# Nanobody substitutions against a PqqD family protein

A lysine, long and positively charged, sits on a short loop between two helices of the target, a PqqD family protein from Bacteroidota. The binder is a 114-residue nanobody (VHH). Both the structures and the binding outcomes described here are computed predictions, and none has been measured.

Target sequence: MRELLMRILRKKQNLVARRVGDEYILVPVVNKVAEMDKVYTLNEVGAFIWDQIDGKKTVDEIIQAVTHQYEVKRIIAQDDVINFIKKTENIILN

Starting nanobody: QVQLVESGGGLVQAGGSLRLSCAASGSISSAAPMGWYRQAPGKQRELVAAIRLSGRIDYADSVKGRFTLSRDNAKNTVYLQMNSLKPEDTAVYYCNVDTKDDYWGQGTQVTVSS

Predicted starting complex, target first:
Amino acid sequence: MRELLMRILRKKQNLVARRVGDEYILVPVVNKVAEMDKVYTLNEVGAFIWDQIDGKKTVDEIIQAVTHQYEVKRIIAQDDVINFIKKTENIILN
Amino acid sequence: QVQLVESGGGLVQAGGSLRLSCAASGSISSAAPMGWYRQAPGKQRELVAAIRLSGRIDYADSVKGRFTLSRDNAKNTVYLQMNSLKPEDTAVYYCNVDTKDDYWGQGTQVTVSS
């Protein structure tokens, strides 16, 4: 727990991001080919978390940003950020 | 300030279906976590189903495959479709909005007869 909060995450390269309706879609691209079976679909909150992953903020700072942006308790934001990191582990770097 | 109006409870035979509704009014983000808890006599209140910030829906193990939670963001309303009801589902069902201030509905009784 405490070790995770201090981590700084980066995005893997070779991702294409698109807004489709009310959702954001992340698609890995390998050798100029989109891997459509590995698509990540994000709502507005997920897209916000993704935008906070910049290679500079700690996970703790991302949680704080979510708490402020959406006016929710820290424990709520923490749960969602940690779950997001788990779901996207294949497209983020430590 | 948020107000919650629950509806759809009642008496149903085992194997039957009910649909609960919870309409939220007031200043509420469309992303606010919303869901349903229940409390049977002599038991603690337990989660039934909730939509989290990210859109993830968490269900209690006892209701997975039978209950479906959905949200209509235009109406700030969540619905709980309850199918294949069992006597064990008998409880008061409470709507919840989980922001920095917890909001709870008055509760609606669901009674499943054998």
């Amino acid at each position: 727990m405490r070790e995770l909060l201090m981590r700084i995450l980066r995005k893997k390269q070779n991702l294409v991001a698109r807004r489709v309706g009310d959702e954001y879609i992340l698609v890995p691209v390998v050798n100029k080919v989109a891997e459509m079976d590995k698509v990540y679909t994000l709502n507005e909150v997920g897209a916000f978390i993704w935008d906070q992953i910049d290679g500079k903020k700690t996970v703790d700072e991302i949680i704080q940003a979510v708490t402020h942006q959406y006016e929710v308790k820290r424990i709520i934001a923490q749960d969602d950020v940690i779950n997001f990191i788990k779901k996207t582990e294949n497209i983020i770097l430590n | 300030q948020v107000q919650l109006v629950e509806s759809g409870g009642g008496l149903v035979q085992a194997g039957g279906s009910l649909r609960l509704s919870c309409a939220a009014s007031g200043s509420i983000s469309s992303a606010a976590p919303m869901g349903w808890y229940r409390q049977a006599p002599g038991k603690q209140r337990e989660l039934v189903a909730a939509i989290r910030l990210s859109g993830r829906i968490d269900y209690a193990d006892s209701v997975k495959g039978r209950f479906t939670l959905s949200r209509d963001n235009a109406k700030n309303t969540v619905y709980l479709q309850m199918n294949s009801l069992k006597p064990e589902d008998t409880a008061v069902y409470y709507c919840n909005v989980d922001t920095k201030d917890d909001y709870w509905g008055q509760g609606t009784q669901v009674t499943v007869s054998s």

Residues are numbered sequentially along each chain, not by an antibody scheme. Substitutions are always in the binder, and each variant is built on and compared with the working design, the best so far. The starting nanobody has no reliably modelled position on the target.

## A31E

For the A31E variant, the predicted binding affinity holds about steady. Neither alanine nor glutamate at this CDR1 position yields a dependable complex, so there are no contacts to interpret. Ala31 stays.

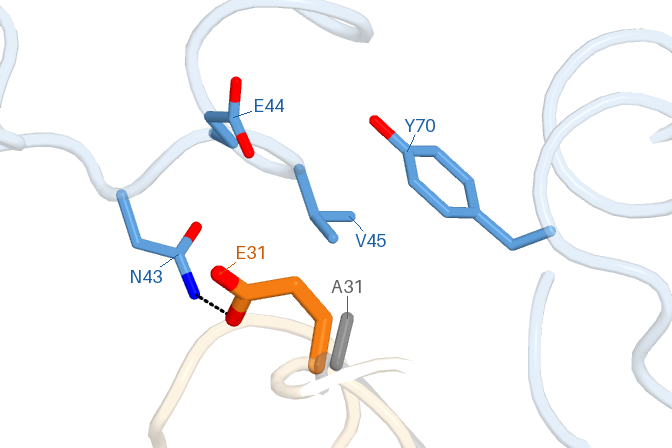
A31E near target Asn43, Glu44, Val45 and Tyr70, with the old side chain in gray, the new one in orange and target residues in blue. Each close-up shows one of several predicted models, with close polar atoms joined by dashes; the text goes by what most predictions agree on, which may be fewer bonds.

## D102T

Bearing the D102T substitution, the binder is predicted to bind the target more strongly. With aspartate at this CDR3 position the docking is uncertain; with threonine it settles, and Thr102 hydrogen-bonds to target Lys73. A small, neutral polar group seems to suit this spot, although aspartate could in principle pair with lysine too. D102T enters the working design.

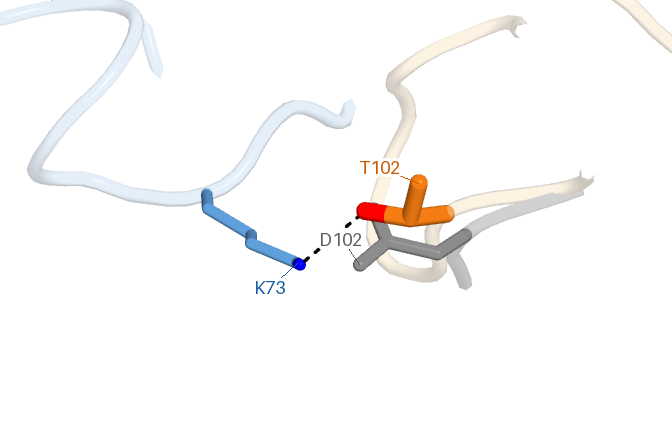
D102T beside target Lys73.

## L53V/K100Y

Against the working design, the L53V/K100Y variant loses heavily on predicted affinity. Leu53 in CDR2 rests against target Val45, Val72 and Asp80, and its backbone hydrogen-bonds to Asn43 and Asp80. Lys100 in CDR3 lies along target Glu71, bonded backbone to backbone. The variant has no dependable placement. Valine may be too short for the hydrophobic patch, but the tyrosine could also be responsible, and both are dropped.

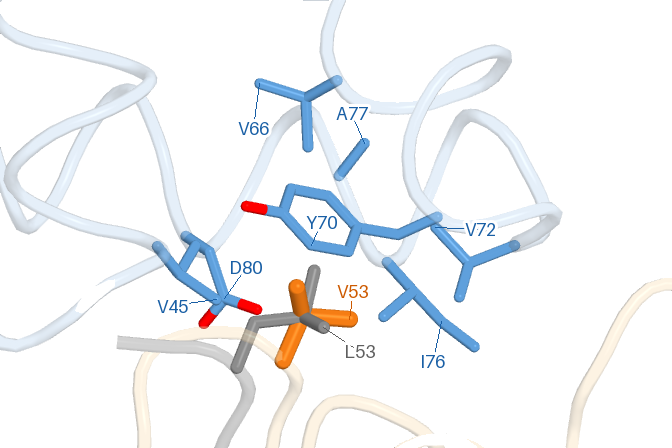
L53V among target Val45, Val66, Tyr70, Val72, Ile76 and Asp80.

## P33I/T102L

P33I/T102L weakens predicted binding. Pro33 in CDR1 only grazes target Val72 and Ile76, while Thr102 bonds to target Lys73. Leucine cannot make that side-chain bond, and removing proline may loosen CDR1. Either could explain why the modelled complex becomes unreliable. Neither is kept.

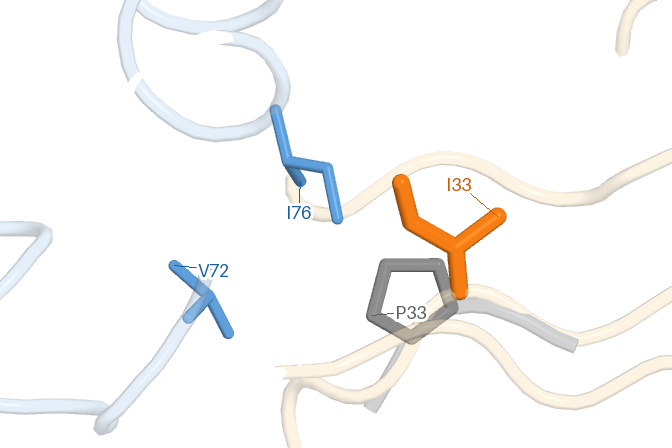
P33I beside target Val72 and Ile76.

## P33Y/D101E

With P33Y/D101E in place, the binder appears in the predictions to underperform the working design by a wide margin. Pro33 brushes target Val72 and Ile76, Asp101 in CDR3 brushes target Lys73, and their replacements give no trustworthy docking. Such light contacts hardly explain the loss, though the proline may matter for loop shape. Both original residues remain.

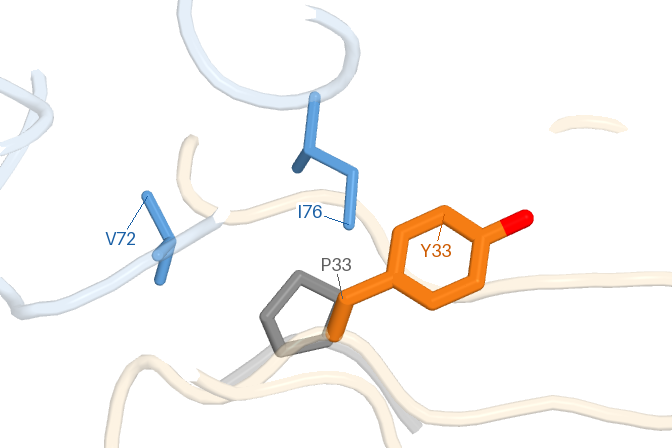
P33Y beside target Val72 and Ile76.

## R56Y/K100E

The verdict on R56Y/K100E is reduced predicted binding. Arg56 in CDR2 forms a salt bridge with target Asp79 and both touches and hydrogen-bonds to Asn83, while Lys100 lies against target Glu71. The variant finds no clear binding position. Removing positive charges near acidic target residues, and adding a negative one, plausibly hurts. The pair is discarded.

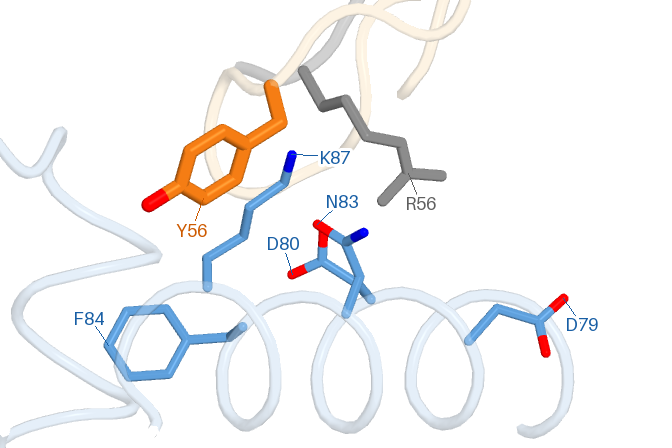
R56Y near target Asp79, Asp80, Asn83 and Lys87.

## L53I/G55S

For the L53I/G55S variant, the predicted affinity declines sharply. Leu53 lies on target Val45, Val72 and Asp80, and Gly55 in CDR2 skims target Asn43; after the substitutions, the complex cannot be modelled with confidence. Isoleucine branches close to the backbone and serine restricts a turn more than glycine does, so either may disturb CDR2. Neither carries forward.

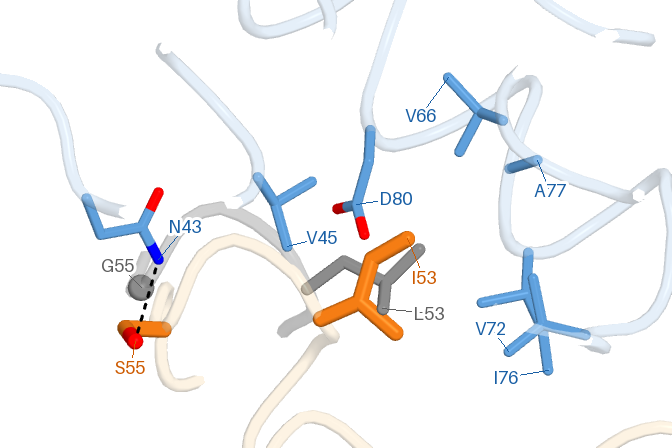
L53I/G55S near target Asn43, Val45, Val72, Ile76 and Asp80.

## S54R/D101V

Bearing S54R/D101V, the binder is expected to bind less strongly. Ser54 in CDR2 hydrogen-bonds through its backbone to target Asn43 and Asp80, and through its hydroxyl to Asp80. Asp101 has only a glancing contact with target Lys73. The variant's placement is uncertain, perhaps because arginine is too bulky here, though the valine's share is unknown. The working design stands.

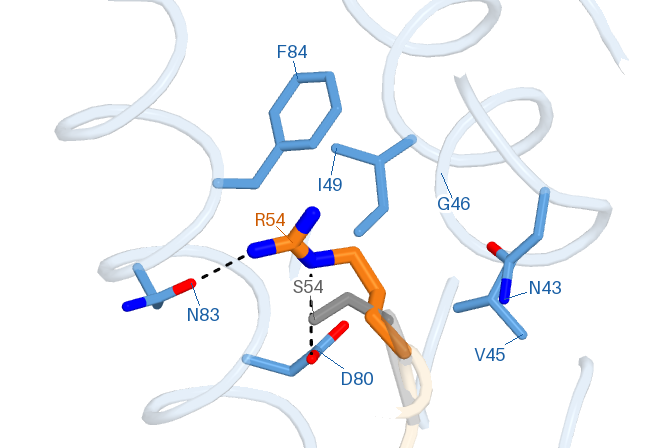
S54R near target Asn43, Val45, Asp80, Asn83 and Phe84.

## S30K

Against the working design, the S30K variant wins on predicted affinity. Ser30 in CDR1 just reaches target Glu44, whereas Lys30 makes no lasting contact with the target. The contacts do not explain the gain; longer-range attraction to the glutamate is only a possibility. S30K is kept.

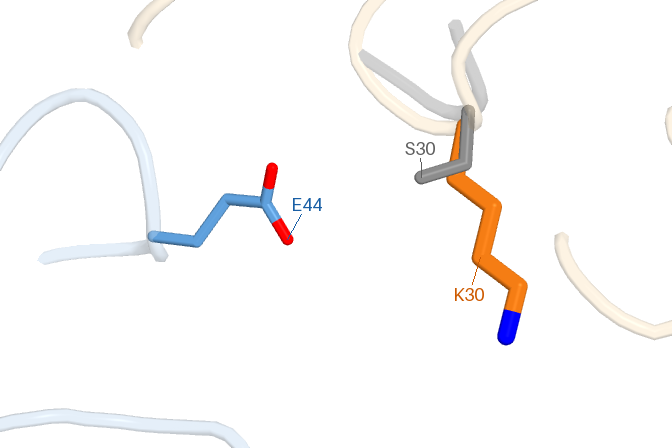
S30K near target Glu44.

## L53M/D98E

L53M/D98E improves predicted binding. Met53 retains leucine's packing on target Val45, Val72, Ile76 and Asp80 and extends it to Val66 and Tyr70. Its backbone still bonds to Asn43, but no longer to Asp80. In CDR3, Glu98 keeps aspartate's contact with target Ile76 and adds a salt bridge to Lys73.

Elsewhere, binder Ala31 now packs on target Tyr70 and Pro33 on Ile76, and Thr99 bonds backbone to backbone with Lys73. Target Asp80 loses its bond to the Ser54 hydroxyl and a salt bridge with Arg56, while binder Asp58 is no longer close to the like charge of target Asp79. Extra reach probably helps both flexible side chains, but their contributions cannot be separated. Both join the working design.

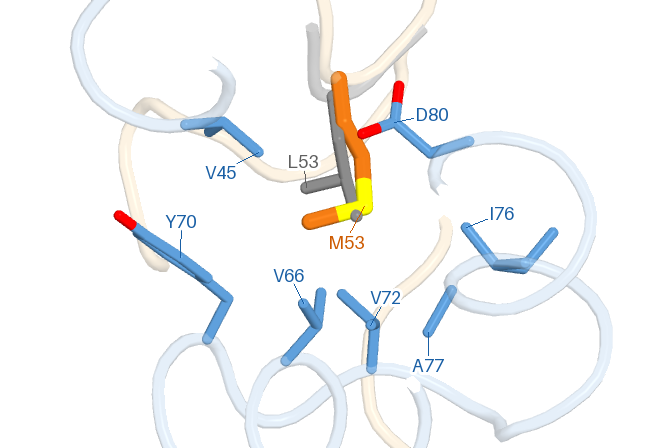
L53M among target Val45, Val66, Tyr70, Val72, Ile76 and Asp80.

## S29V

With S29V in place, the binder is predicted to underperform the working design. Ser29 in CDR1 lightly meets target Tyr70, and Val29 packs against it. The added contact does not account for the decline, so serine stays.

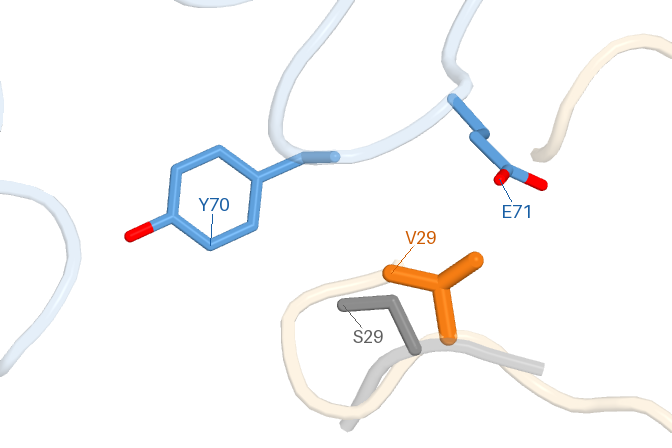
S29V beside target Tyr70 and Glu71.

## M53Y

The verdict on M53Y is greatly reduced predicted binding. Met53 fits among target Val45, Val66, Tyr70, Val72, Ile76 and Asp80, but Tyr53 leaves the binder without a credible docking. A wide, rigid ring probably cannot follow the space that a slender chain fills. Methionine is retained.

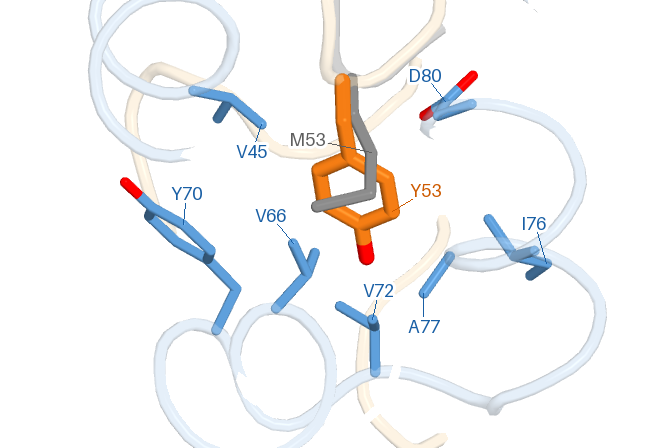
M53Y among target Val45, Val66, Tyr70, Val72, Ile76 and Asp80.

## G55Y

For the G55Y variant, the predicted affinity falls steeply. Where Gly55 skims target Asn43, Tyr55 packs on Asn83 and Lys87. Neighboring binder Ser54 gains contact with target Val45 and a hydrogen bond to Asp80, but loses its backbone bond to Asn43. The side chain seems to shift the CDR2 turn at a cost the new contacts cannot repay. Glycine stays.

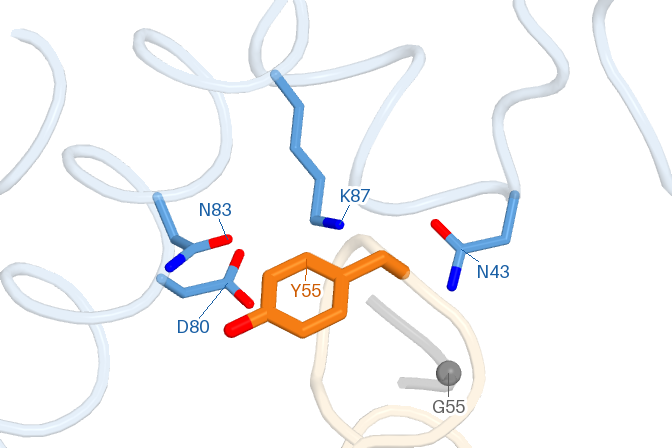
G55Y near target Asn43, Asp80, Asn83 and Lys87.

## T99V

Bearing the T99V substitution, the binder is computed to bind less strongly. Both residues make the same CDR3 backbone bond to target Lys73, but binder Met53 loses touch with target Val66. Since valine resembles threonine in shape, the hydroxyl may help position the loop, though no contact shows this directly. Thr99 remains.

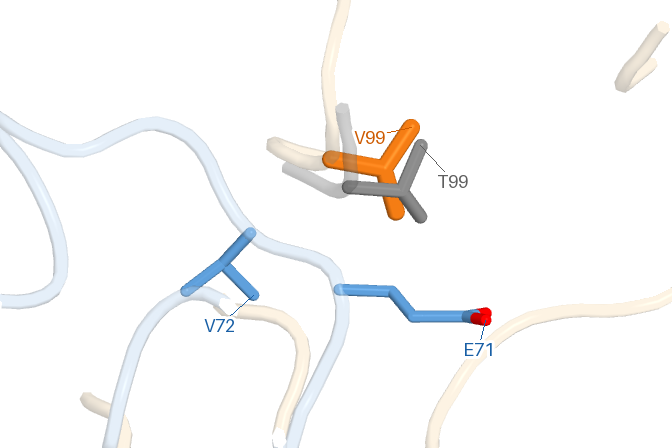
T99V near target Glu71 and Val72.

## G55N

Against the working design, the G55N variant loses on predicted affinity. Asn55 packs on target Asn43, which glycine only skims. As with tyrosine, binder Ser54 gains a bond to target Asp80 and gives up its backbone bond to Asn43. The repeated pattern suggests that this turn works best without a side chain at 55, and G55N is dropped.

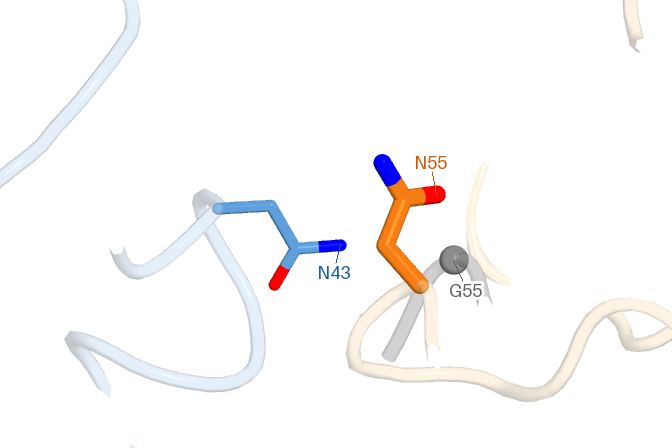
G55N beside target Asn43.

## R56N/T102Y

R56N/T102Y greatly weakens predicted binding. Asn56 trades arginine's salt bridge with target Asp79 for a hydrogen bond to Asn83 and contact with Lys87. Tyr102 leans on target Lys73 without threonine's hydrogen bond. Binder Arg52 gains contacts with target Asn83 and the Asp79 backbone, and Ser54 bonds to Asp80. However, binder Thr99 and Lys100 lose their backbone bonds to target Lys73 and Glu71. That lost pairing may be the main cost, whichever substitution causes it. Neither is kept.

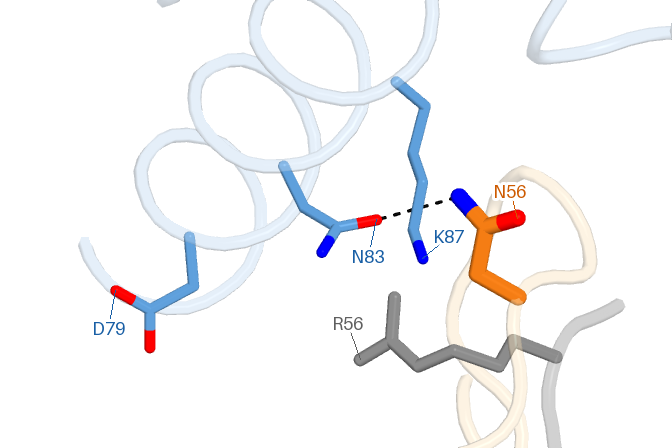
R56N near target Asp79, Asn83 and Lys87.

## S54N/K100R

With S54N/K100R in place, the binder is predicted to outbind the working design. Asn54 preserves serine's backbone bonds to target Asn43 and Asp80, and Arg100 preserves lysine's packing and backbone bond with target Glu71. The new contact is elsewhere, between binder Ser29 and target Tyr70. A subtle improvement in fit is possible, but the contacts single out neither substitution. Both carry forward.

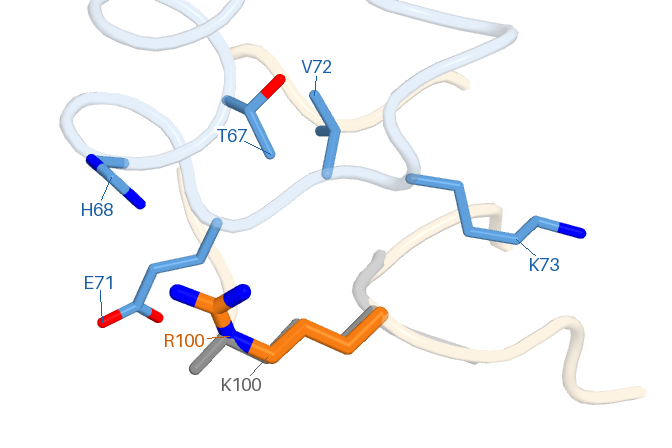
K100R near target His68, Glu71, Val72 and Lys73.

## The resulting design

The best design overall carries S30K/L53M/S54N/D98E/K100R/D102T. Its predicted binding is far better than that of the starting nanobody, and its interface is modelled with confidence.

Final nanobody: QVQLVESGGGLVQAGGSLRLSCAASGSISKAAPMGWYRQAPGKQRELVAAIRMNGRIDYADSVKGRFTLSRDNAKNTVYLQMNSLKPEDTAVYYCNVETRDTYWGQGTQVTVSS

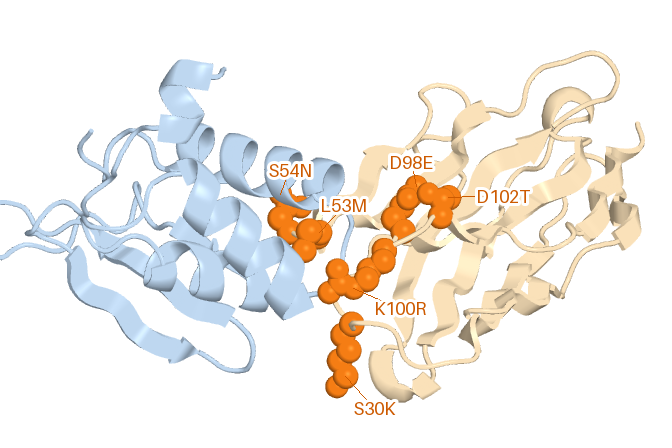
The final complex, with the target in pale blue, the binder in pale orange and the side chains that differ from the start as orange spheres.

## What the target wants from a binder

The predictions favor a flexible, unbranched hydrophobic side chain at binder position 53, with methionine lying on target Val45, Tyr70, Val72 and Ile76. Next to it, a compact polar residue at 54 and glycine at 55 go with CDR2 backbone bonds to target Asn43 and Asp80. In CDR1, small Ser29 and Ala31 cover target Tyr70, and Pro33 covers Ile76. Lys30 is favored without a steady contact.

At the target's Glu71–Lys73 loop, the predictions favor backbone pairing through Thr99 and a long basic residue at 100. Target Lys73 also takes a salt bridge from binder Glu98 and a hydrogen bond from the small polar Thr102. The support for Met53, Asn54, Glu98 and Arg100 comes from paired substitutions, as does that for keeping Arg56, which ends up near the like charge of target Lys87.

On single-substitution evidence, the predictions disfavor tyrosine at 53, tyrosine or asparagine at 55, and valine at 29 or 99. Valine or isoleucine at 53, arginine at 54, large hydrophobic residues at 102, and replacing Pro33, Asp101 or the positive charge at 100 are suspect, but appear only in pairs. Added packing is not enough here, especially when it comes at the expense of backbone hydrogen bonds.